# Tuning a minibinder against a NigD-like beta sandwich

The target is a NigD-like C-terminal beta sandwich domain-containing protein from unclassified Bacteroidota, possibly just one domain of it: MTVSCHKPKLVGEFYLTAKTKALNPFSGYEKLTFKDDTAPDEILLGDARINNIIKAYIGDESGDFVLWEQDYSRFVNDQYEINITLSTYLEEPYLSIHFRDLVDGYTIYSGFKIRDDSIIGRFYDSILIHQVWYHHIYYDTMKYQTHPFPADIQRFPVKSYYSVTSGVVKIDFSDDSSLELDKIEWTQ

The starting design is a 66-residue minibinder: MKFRLLIGEYRVRFEILDDDEDDDDFDYIVESEDGITVDDLVYEFGFDSVDDLARFGKLLYRRYGR

Folding the sequences together gives this model.
């Protein structure tokens, strides 16, 4: 019988800076109204801004571990959930946007690497979205998180548009329709 | 390479079950607390997928293991 005598050690710490956390502009209780070209408006309510330090154990039986940080806001109604998450995926910070359809049962996502407290990604210098000119809007194609992805989904997100001052400003769907941010009711 | 992934509140545990060197194919077994799905935990932790979480565990083992 062989017994390991190694005392567990903290071998890495990966935290977010305050400037990186500010890339998500929300306090966590905002009310977001999106216009839908093909349906009634979608109103999503924020339910908190949460910060977690998460322990991940190394798989070599040593008990050694890293600590990493997650900071997120979540906006939800009875059909959709949008989650904006900042995390320190070992090594570099990352911003994820998760779009969940609670009725059709799928999650689809986009995301950006962060370097020097700034998003690394493609962006529009300016773009008109629902009668508002936005500047420096990051965008990304969306990918399935759910495995397997439901076979009968006819309309699903394909592109996200992100503002470091207004959050998700637009989601394009596979049928050429869109959700476009109409209003943010900020919490003071 | 085979992993066991235990996902719980504020922690993730990776356990190597089959330490085959340089194996790019790997399997994993994922466990979570009762009443919580693995997909919900992956979402809650901000990983893009279960595969990314497993890849994270493999990278941690290679970087900090041994």
């Amino acid at each position: 019988m062989t017994v390991s005598c190694h005392k567990p050690k903290l071998v890495g710490e990966f935290y977010l800076t305050a400037k990186t956390k500010a890339l998500n502009p929300f306090s966590g209780y905002e009310k977001l109204t999106f216009k839908d070209d093909t349906a009634p408006d979608e109103i999503l309510l924020g339910d908190a801004r949460i910060n977690n330090i998460i322990k991940a154990y190394i798989g070599d039986e040593s008990g050694d571990f890293v600590l990493w940080e997650q900071d997120y806001s979540r906006f939800v109604n009875d059909q959709y959930e949008i989650n904006i998450t900042l995390s320190t995926y070992l090594e570099e910070p990352y911003l994820s946007i998760h779009f969940r359809d609670l009725v059709d049962g799928y999650t689809i996502y986009s995301g950006f690497k962060i370097r020097d407290d700034s998003i690394i990604g493609r962006f529009y210098d300016s773009i008109l979205i629902h009668q508002v000119w936005y500047h420096h809007i990051y965008y990304d194609t969306m990918k399935y998180q759910t495995h397997p992805f439901p076979a009968d989904i006819q309309r699903f997100p394909v592109k996200s548009y992100y503002s470091v001052t207004s959050g998700v400003v637009k989601i394009d769907f596979s049928d050429d329709s869109s959700l476009e941010l109409d209003k943010i009711e900020w919490t003071q | 390479m085979k992993f066991r992934l235990l996902i719980g509140e504020y922690r993730v545990r990776f356990e190597i079950l089959d330490d085959d060197e340089d194996d790019d194919d790997f399997d994993y077994i994922v466990e979570s607390e009762d009443g919580i799905t693995v997909d919900d935990l992956v979402y809650e932790f901000g990983f893009d997928s279960v595969d990314d979480l497993a890849r994270f565990g493999k990278l941690l083992y290679r970087r900090y293991g041994r």

All structures and binding changes here are a computer model's predictions, not experimental observations.

The site spans several target strands and nearby loops. At the start, the binder's second strand pairs with the backbone of the target's Lys55, Tyr57 and Gly59. Its first helix and the following loop lie near the target's Trp68, His98 and Gln145, while its second helix reaches the target's Val66 and Leu90. Each step mutates the current lead, the best design so far.

## Step 1: Arginine 63 to lysine and tyrosine 64 to leucine

As far as predicted binding goes, mutating arginine 63 to lysine and tyrosine 64 to leucine is strongly detrimental. In the lead's second helix, Arg63 forms a salt bridge with the target's Glu91, and Tyr64 rests against the target's Val11, Phe14, Ile58 and Val66. Leucine may fill that hydrophobic patch poorly, but the variant cannot be placed reliably, and either mutation could be responsible.

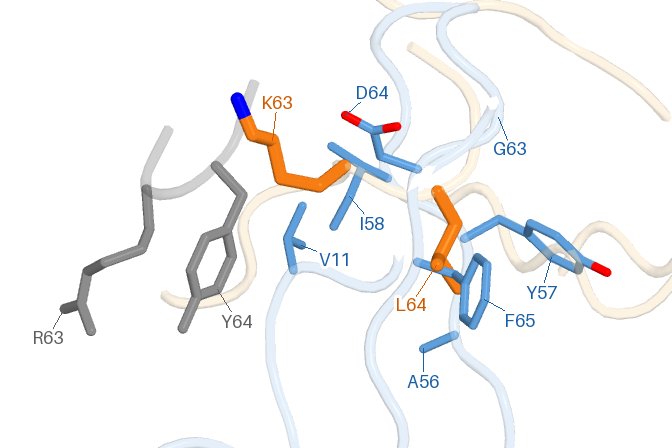
Lys63 and Leu64 overlaid on the earlier pose near the target's Val11 and Ile58, with old side chains gray, new ones orange and target residues blue. Throughout, dashed lines are the polar contacts of just the one model drawn; the description keeps to bonds found in a majority of the models.

## Step 2: Glycine 46 to phenylalanine

Introduced into the current lead, glycine 46 to phenylalanine produces a large predicted loss in binding. This loop glycine grazes the target's Gln70, Thr85, Tyr89, Ser96 and His98. The variant has no dependable pose, perhaps because there is no room for a side chain.

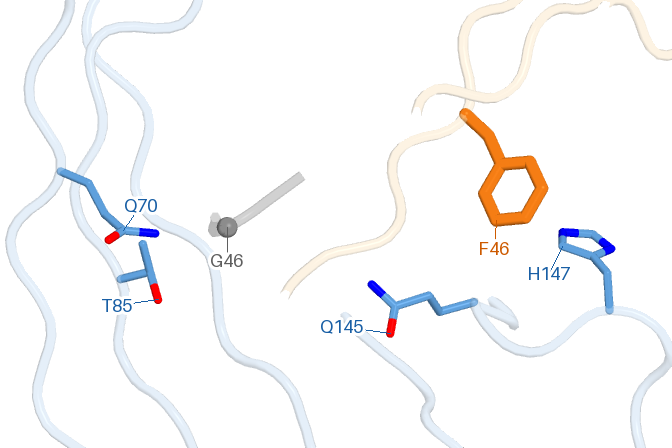
Glycine 46 to phenylalanine, overlaid on the earlier pose beside the target's Gln70 and Thr85.

## Step 3: Glutamate 44 to aspartate

Glutamate 44 to aspartate probably leaves the binder holding the target less tightly. Glu44, in the first helix, makes a backbone hydrogen bond to the target's Gln70 and a salt bridge with its Arg74. Aspartate keeps the charge but is shorter and less suited to helices. Either could matter, though the variant's placement is too uncertain to tell.

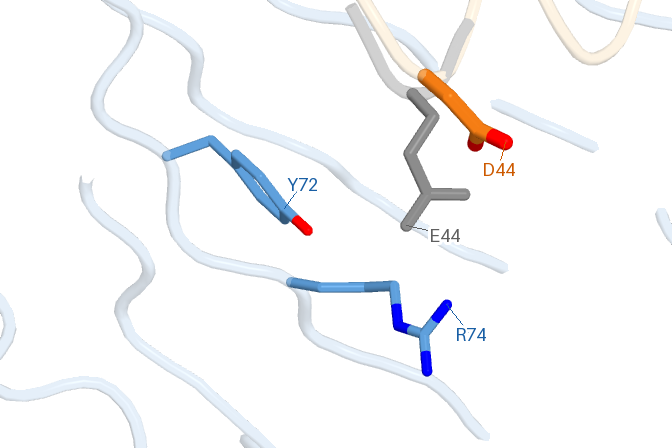
Glutamate 44 to aspartate, with the target's Tyr72 and Arg74.

## Step 4: Arginine 11 to tryptophan and valine 12 to isoleucine

For predicted binding, arginine 11 to tryptophan with valine 12 to isoleucine is detrimental. In the lead's second strand, Arg11 only brushes the target, while Val12 pairs with the backbone of the target's Lys55 and Tyr57. Extra bulk might disturb that pairing, but no reliable pose emerges to show it.

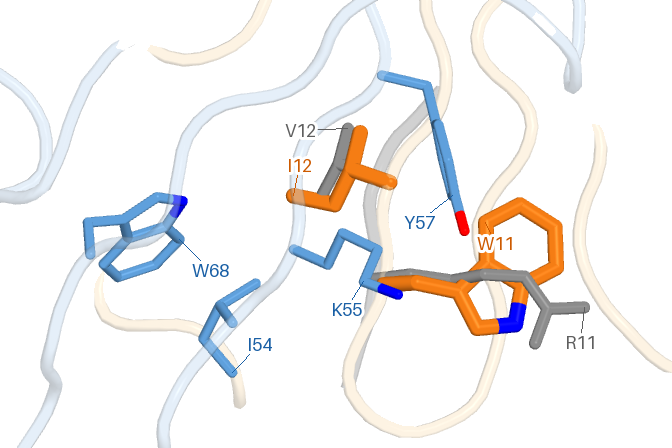
Trp11 and Ile12, with the target's Ile54, Lys55, Tyr57 and Trp68.

## Step 5: Tyrosine 43 to alanine and tyrosine 61 to leucine

Together, tyrosine 43 to alanine and tyrosine 61 to leucine produce a loss in computed binding. Tyr43, in the first helix, hydrogen bonds to the target's Glu81 and lies against its Asn83, His98, Arg100 and Thr107. Tyr61, in the second, touches the target's Gly59 and Asp60. Smaller side chains plausibly give up useful surface, although the pose is uncertain and neither mutation is isolated.

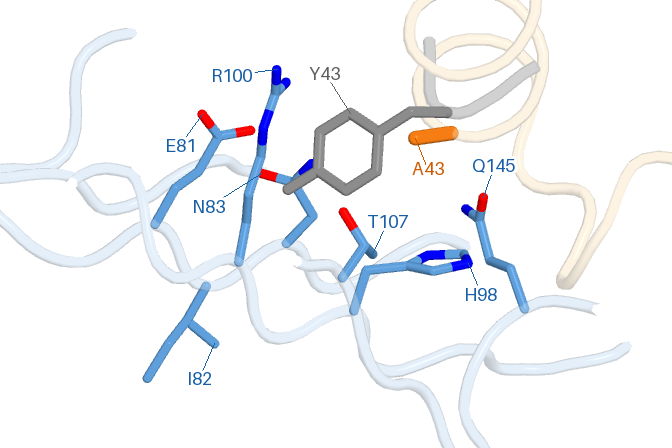
Tyrosine 43 to alanine, with the target's Glu81, His98, Arg100 and Thr107.

## Step 6: Arginine 4 to valine

Arginine 4 to valine probably leaves the binder gripping the target much more tightly. Arg4, in the first strand, has no lasting target contact, whereas Val4 forms a backbone hydrogen bond with the target's Gly59. The binder's Leu5 now meets the target's Ile58 as Leu60 lets go of it, and Leu6 reaches the target's Asp60 and Glu61. Valine favors strands, so it may help this one settle along the target's edge. The variant becomes the current lead.

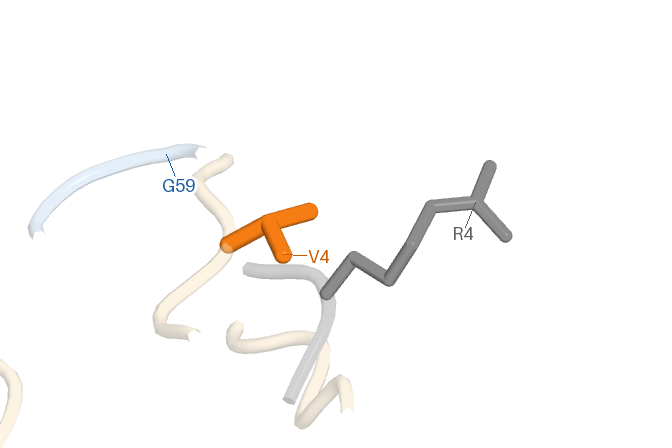
Arginine 4 to valine, beside the target's Gly59.

## Step 7: Aspartate 39 to asparagine

Where modelled binding is concerned, aspartate 39 to asparagine is beneficial. Both side chains, in the first helix, only skim the target's loop around Thr146. Nearby, the binder's Ser49 and Val50 engage the target's Gln145, and Asp48 replaces Phe47 in hydrogen bonding to the target's His98, while losing touch with its Tyr94. Removing a charge may help the binder's loop settle, an indirect effect. Asn39 joins Val4 in the lead.

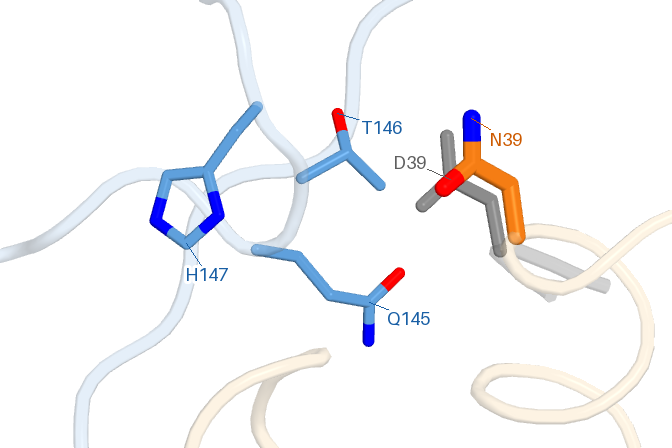
Aspartate 39 to asparagine, with the target's Gln145, Thr146 and His147.

## Step 8: Arginine 55 to isoleucine

In the current lead, arginine 55 to isoleucine produces no net change in predicted binding. Either residue, in the second helix, makes only glancing contact with the target's Leu90, so a more hydrophobic side chain apparently finds little to bury. The lead keeps Arg55.

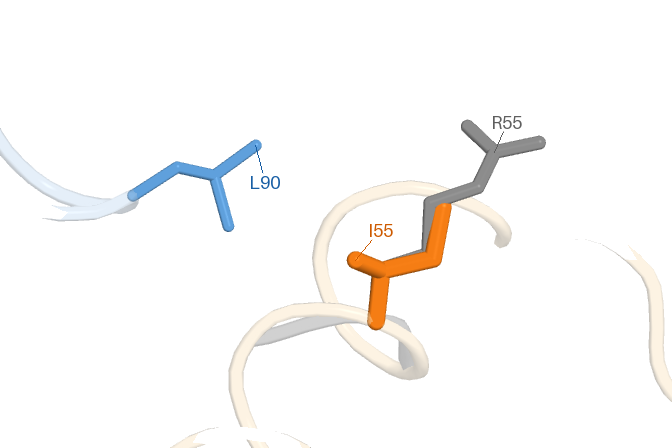
Arginine 55 to isoleucine, near the target's Leu90.

## Step 9: Glycine 46 to arginine

Glycine 46 to arginine is expected to leave the binder attached far less tightly. The glycine still skims the target's Gln70, Thr85, Tyr89 and His98, and the variant finds no convincing placement. With aromatic and charged replacements faring alike, the loop likely needs glycine's small size or backbone freedom.

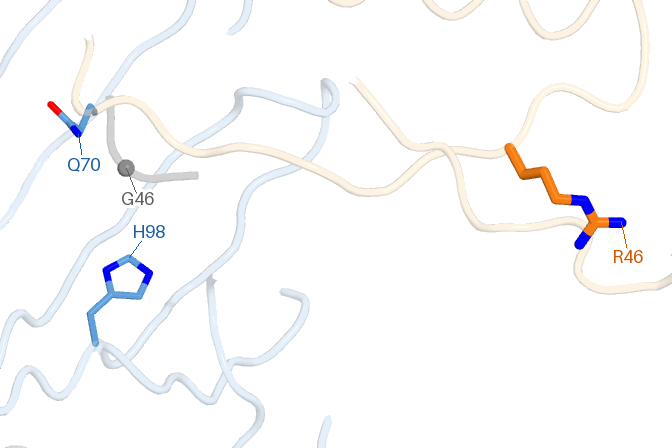
Glycine 46 to arginine, overlaid on the earlier pose beside the target's Gln70 and His98.

## Step 10: Aspartate 48 to lysine and tyrosine 64 to methionine

The combination of aspartate 48 to lysine and tyrosine 64 to methionine is detrimental to predicted binding. In the binder's loop, Asp48 hydrogen bonds to the target's Ser96 and His98 and, through backbone, to its Tyr89 and Gln145. Of these bonds, lysine retains only the one to Tyr89. Met64 still touches the target's Val11 but lacks the hydrogen bond that Tyr64 now makes to its Glu91. Either loss could contribute.

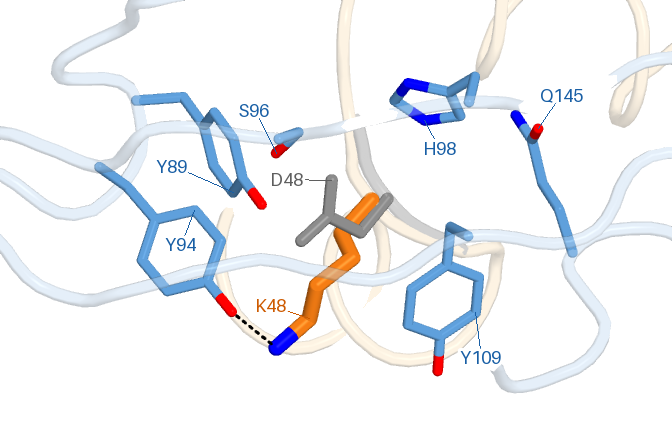
Aspartate 48 to lysine, with the target's Tyr89, Ser96, His98 and Gln145.

## Step 11: Arginine 63 to asparagine

Introducing arginine 63 to asparagine produces essentially no change in computed binding. The salt bridge to the target's Glu91 gives way to a hydrogen bond with the same residue, suggesting that a positive charge is optional here. The lead keeps Arg63.

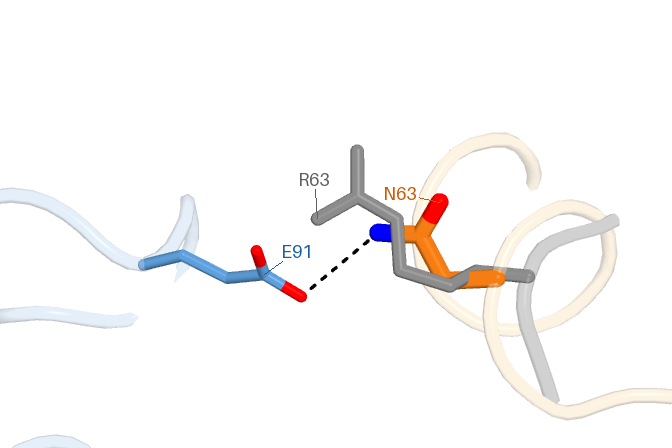
Arginine 63 to asparagine, with the target's Glu91.

## Step 12: Valine 42 to threonine and aspartate 48 to glutamate

Valine 42 to threonine plus aspartate 48 to glutamate probably loosens the binder's hold. Val42, in the first helix, sits against the target's Gln145, which threonine hardly reaches. Glu48 still bonds to the target's Ser96 and His98 but loses the backbone bonds to its Tyr89 and Gln145. The binder's Ser49 and Val50 also release Gln145. A weakened grip on that target loop may explain the result, whichever mutation causes it.

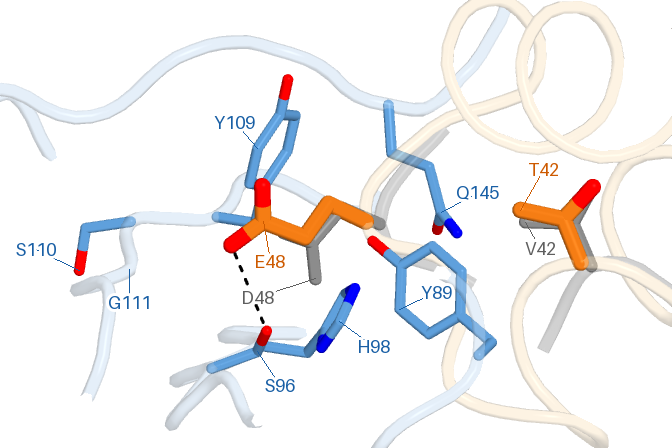
Thr42 and Glu48, with the target's Ser96, His98 and Gln145.

## Step 13: Tyrosine 43 to arginine

As far as modelled binding goes, tyrosine 43 to arginine is neutral. In this lead, Tyr43 touches and hydrogen bonds to the target's Glu81. Arginine instead lies against the target's Arg100, where added contact may offset the repulsion between like charges. The lead keeps Tyr43.

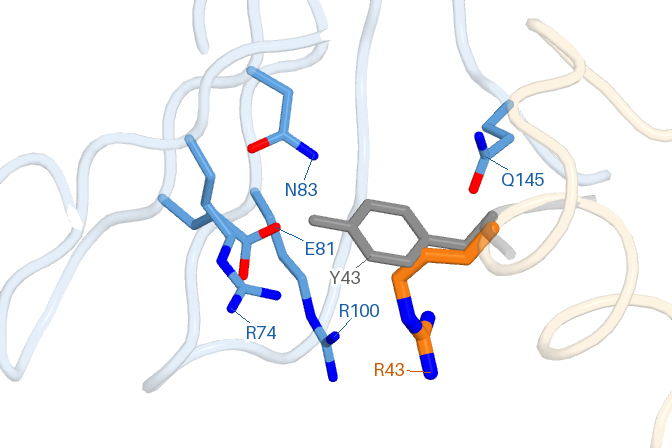
Tyrosine 43 to arginine, with the target's Glu81 and Arg100.

## Step 14: Tyrosine 64 to phenylalanine

Placed in the current lead, tyrosine 64 to phenylalanine produces a predicted loss in binding. The ring still meets the target's Val11 and Val66, and adds Phe14, but cannot hydrogen bond to its Glu91. The binder's Ser49 and Val50 also lose the target's Gln145. The missing hydroxyl likely matters, and leucine and methionine lack it too.

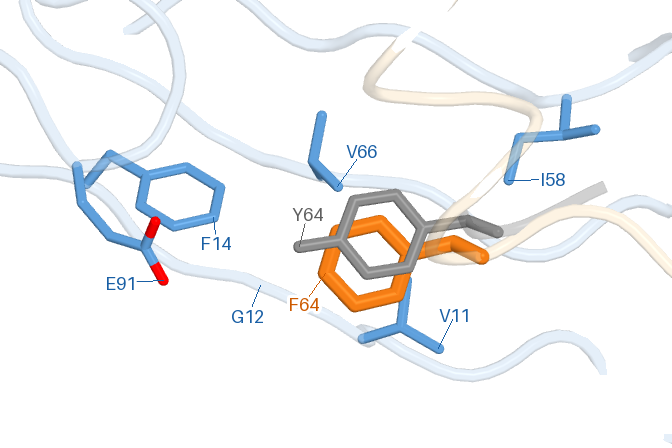
Tyrosine 64 to phenylalanine, with the target's Val11, Phe14, Val66 and Glu91.

## Step 15: Glutamate 44 to proline

Glutamate 44 to proline probably leaves the binder holding on much less tightly. Glu44 now only grazes the target's Gln70, and proline actually gains a backbone hydrogen bond there, so local contacts do not explain the drop. Elsewhere, the binder's Leu6 loses the target's Asp60 and Glu61. Proline may distort the helix, which would also fit the milder predicted penalty for aspartate.

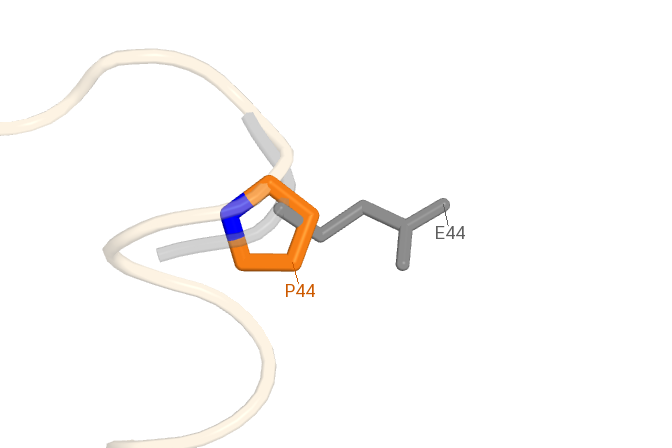
Glutamate 44 to proline, with no target residue close enough to draw.

## Step 16: Aspartate 51 to glutamate

For computed binding, aspartate 51 to glutamate is neutral. Asp51, in the second helix, brushes the target's His147, and glutamate makes no persistent contact. There seems to be little to lose, and the lead keeps Asp51.

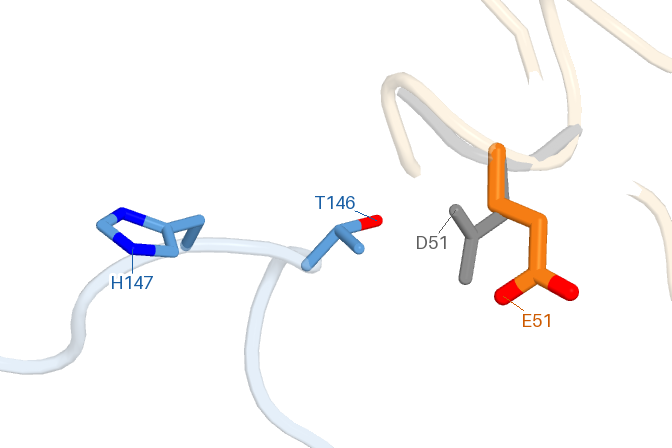
Aspartate 51 to glutamate, near the target's Thr146 and His147.

## Step 17: Leucine 5 to isoleucine and tyrosine 43 to tryptophan

Added to the current lead, leucine 5 to isoleucine and tyrosine 43 to tryptophan produce a gain in predicted binding. Ile5 keeps leucine's contact with the target's Ile58. Trp43 gives up the hydrogen bond to the target's Glu81 but spreads across its Glu81, His98, Phe99, Arg100 and Thr107, and the binder's Val50 gains the target's Thr146. The broader ring is a plausible contributor, though neither mutation is tested alone. Both are carried forward.

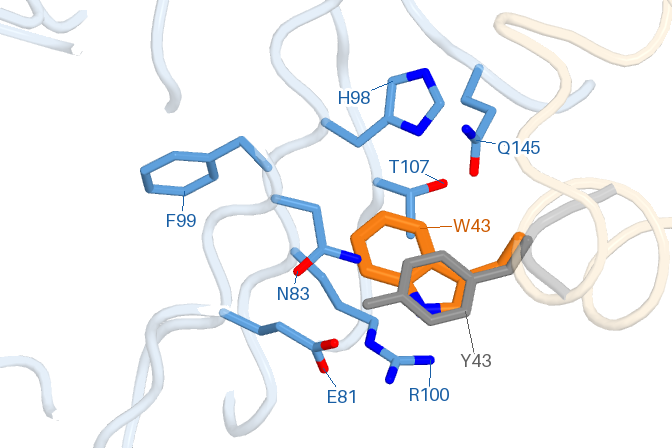
Tyrosine 43 to tryptophan, with the target's Glu81, His98, Phe99, Arg100 and Thr107.

## The resulting design

The best design overall carries Val4, Ile5, Asn39 and Trp43: MKFVILIGEYRVRFEILDDDEDDDDFDYIVESEDGITVNDLVWEFGFDSVDDLARFGKLLYRRYGR

Its interface is confidently modelled, and its predicted binding is far better than the starting design's.

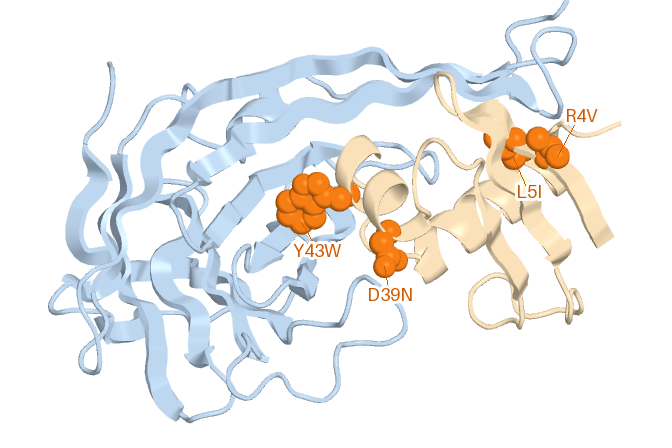
The whole final complex, with the target pale blue, the binder pale orange and side chains that differ from the start as orange spheres.

## What this target wants

The predictions favor backbone pairing along the target's Lys55, Tyr57 and Gly59. The binder's first strand ends up supplying it through Gly8, Leu6 and Val4, with strand-friendly valine preferred over arginine at position 4 and a hydrophobic residue at 5 against the target's Ile58.

In the binder's first helix and loop, they favor neutral asparagine at 39 and, tentatively, a broad aromatic at 43. Phe47 lies against the target's Trp68 and Tyr89. Aspartate at 48 appears well suited to bonding with the target's Ser96 and His98, though its replacements are only tested alongside other mutations. In the second helix, tyrosine at 64 offers both a ring for the target's Val11 and Val66 and a hydroxyl for its Glu91.

Binder positions 51, 55 and 63 tolerate the single mutations tried. The predictions argue against bulky replacements for Gly46, aspartate or proline at 44, removing the hydroxyl at 64, and changes that pull the binder away from the target's Gln145.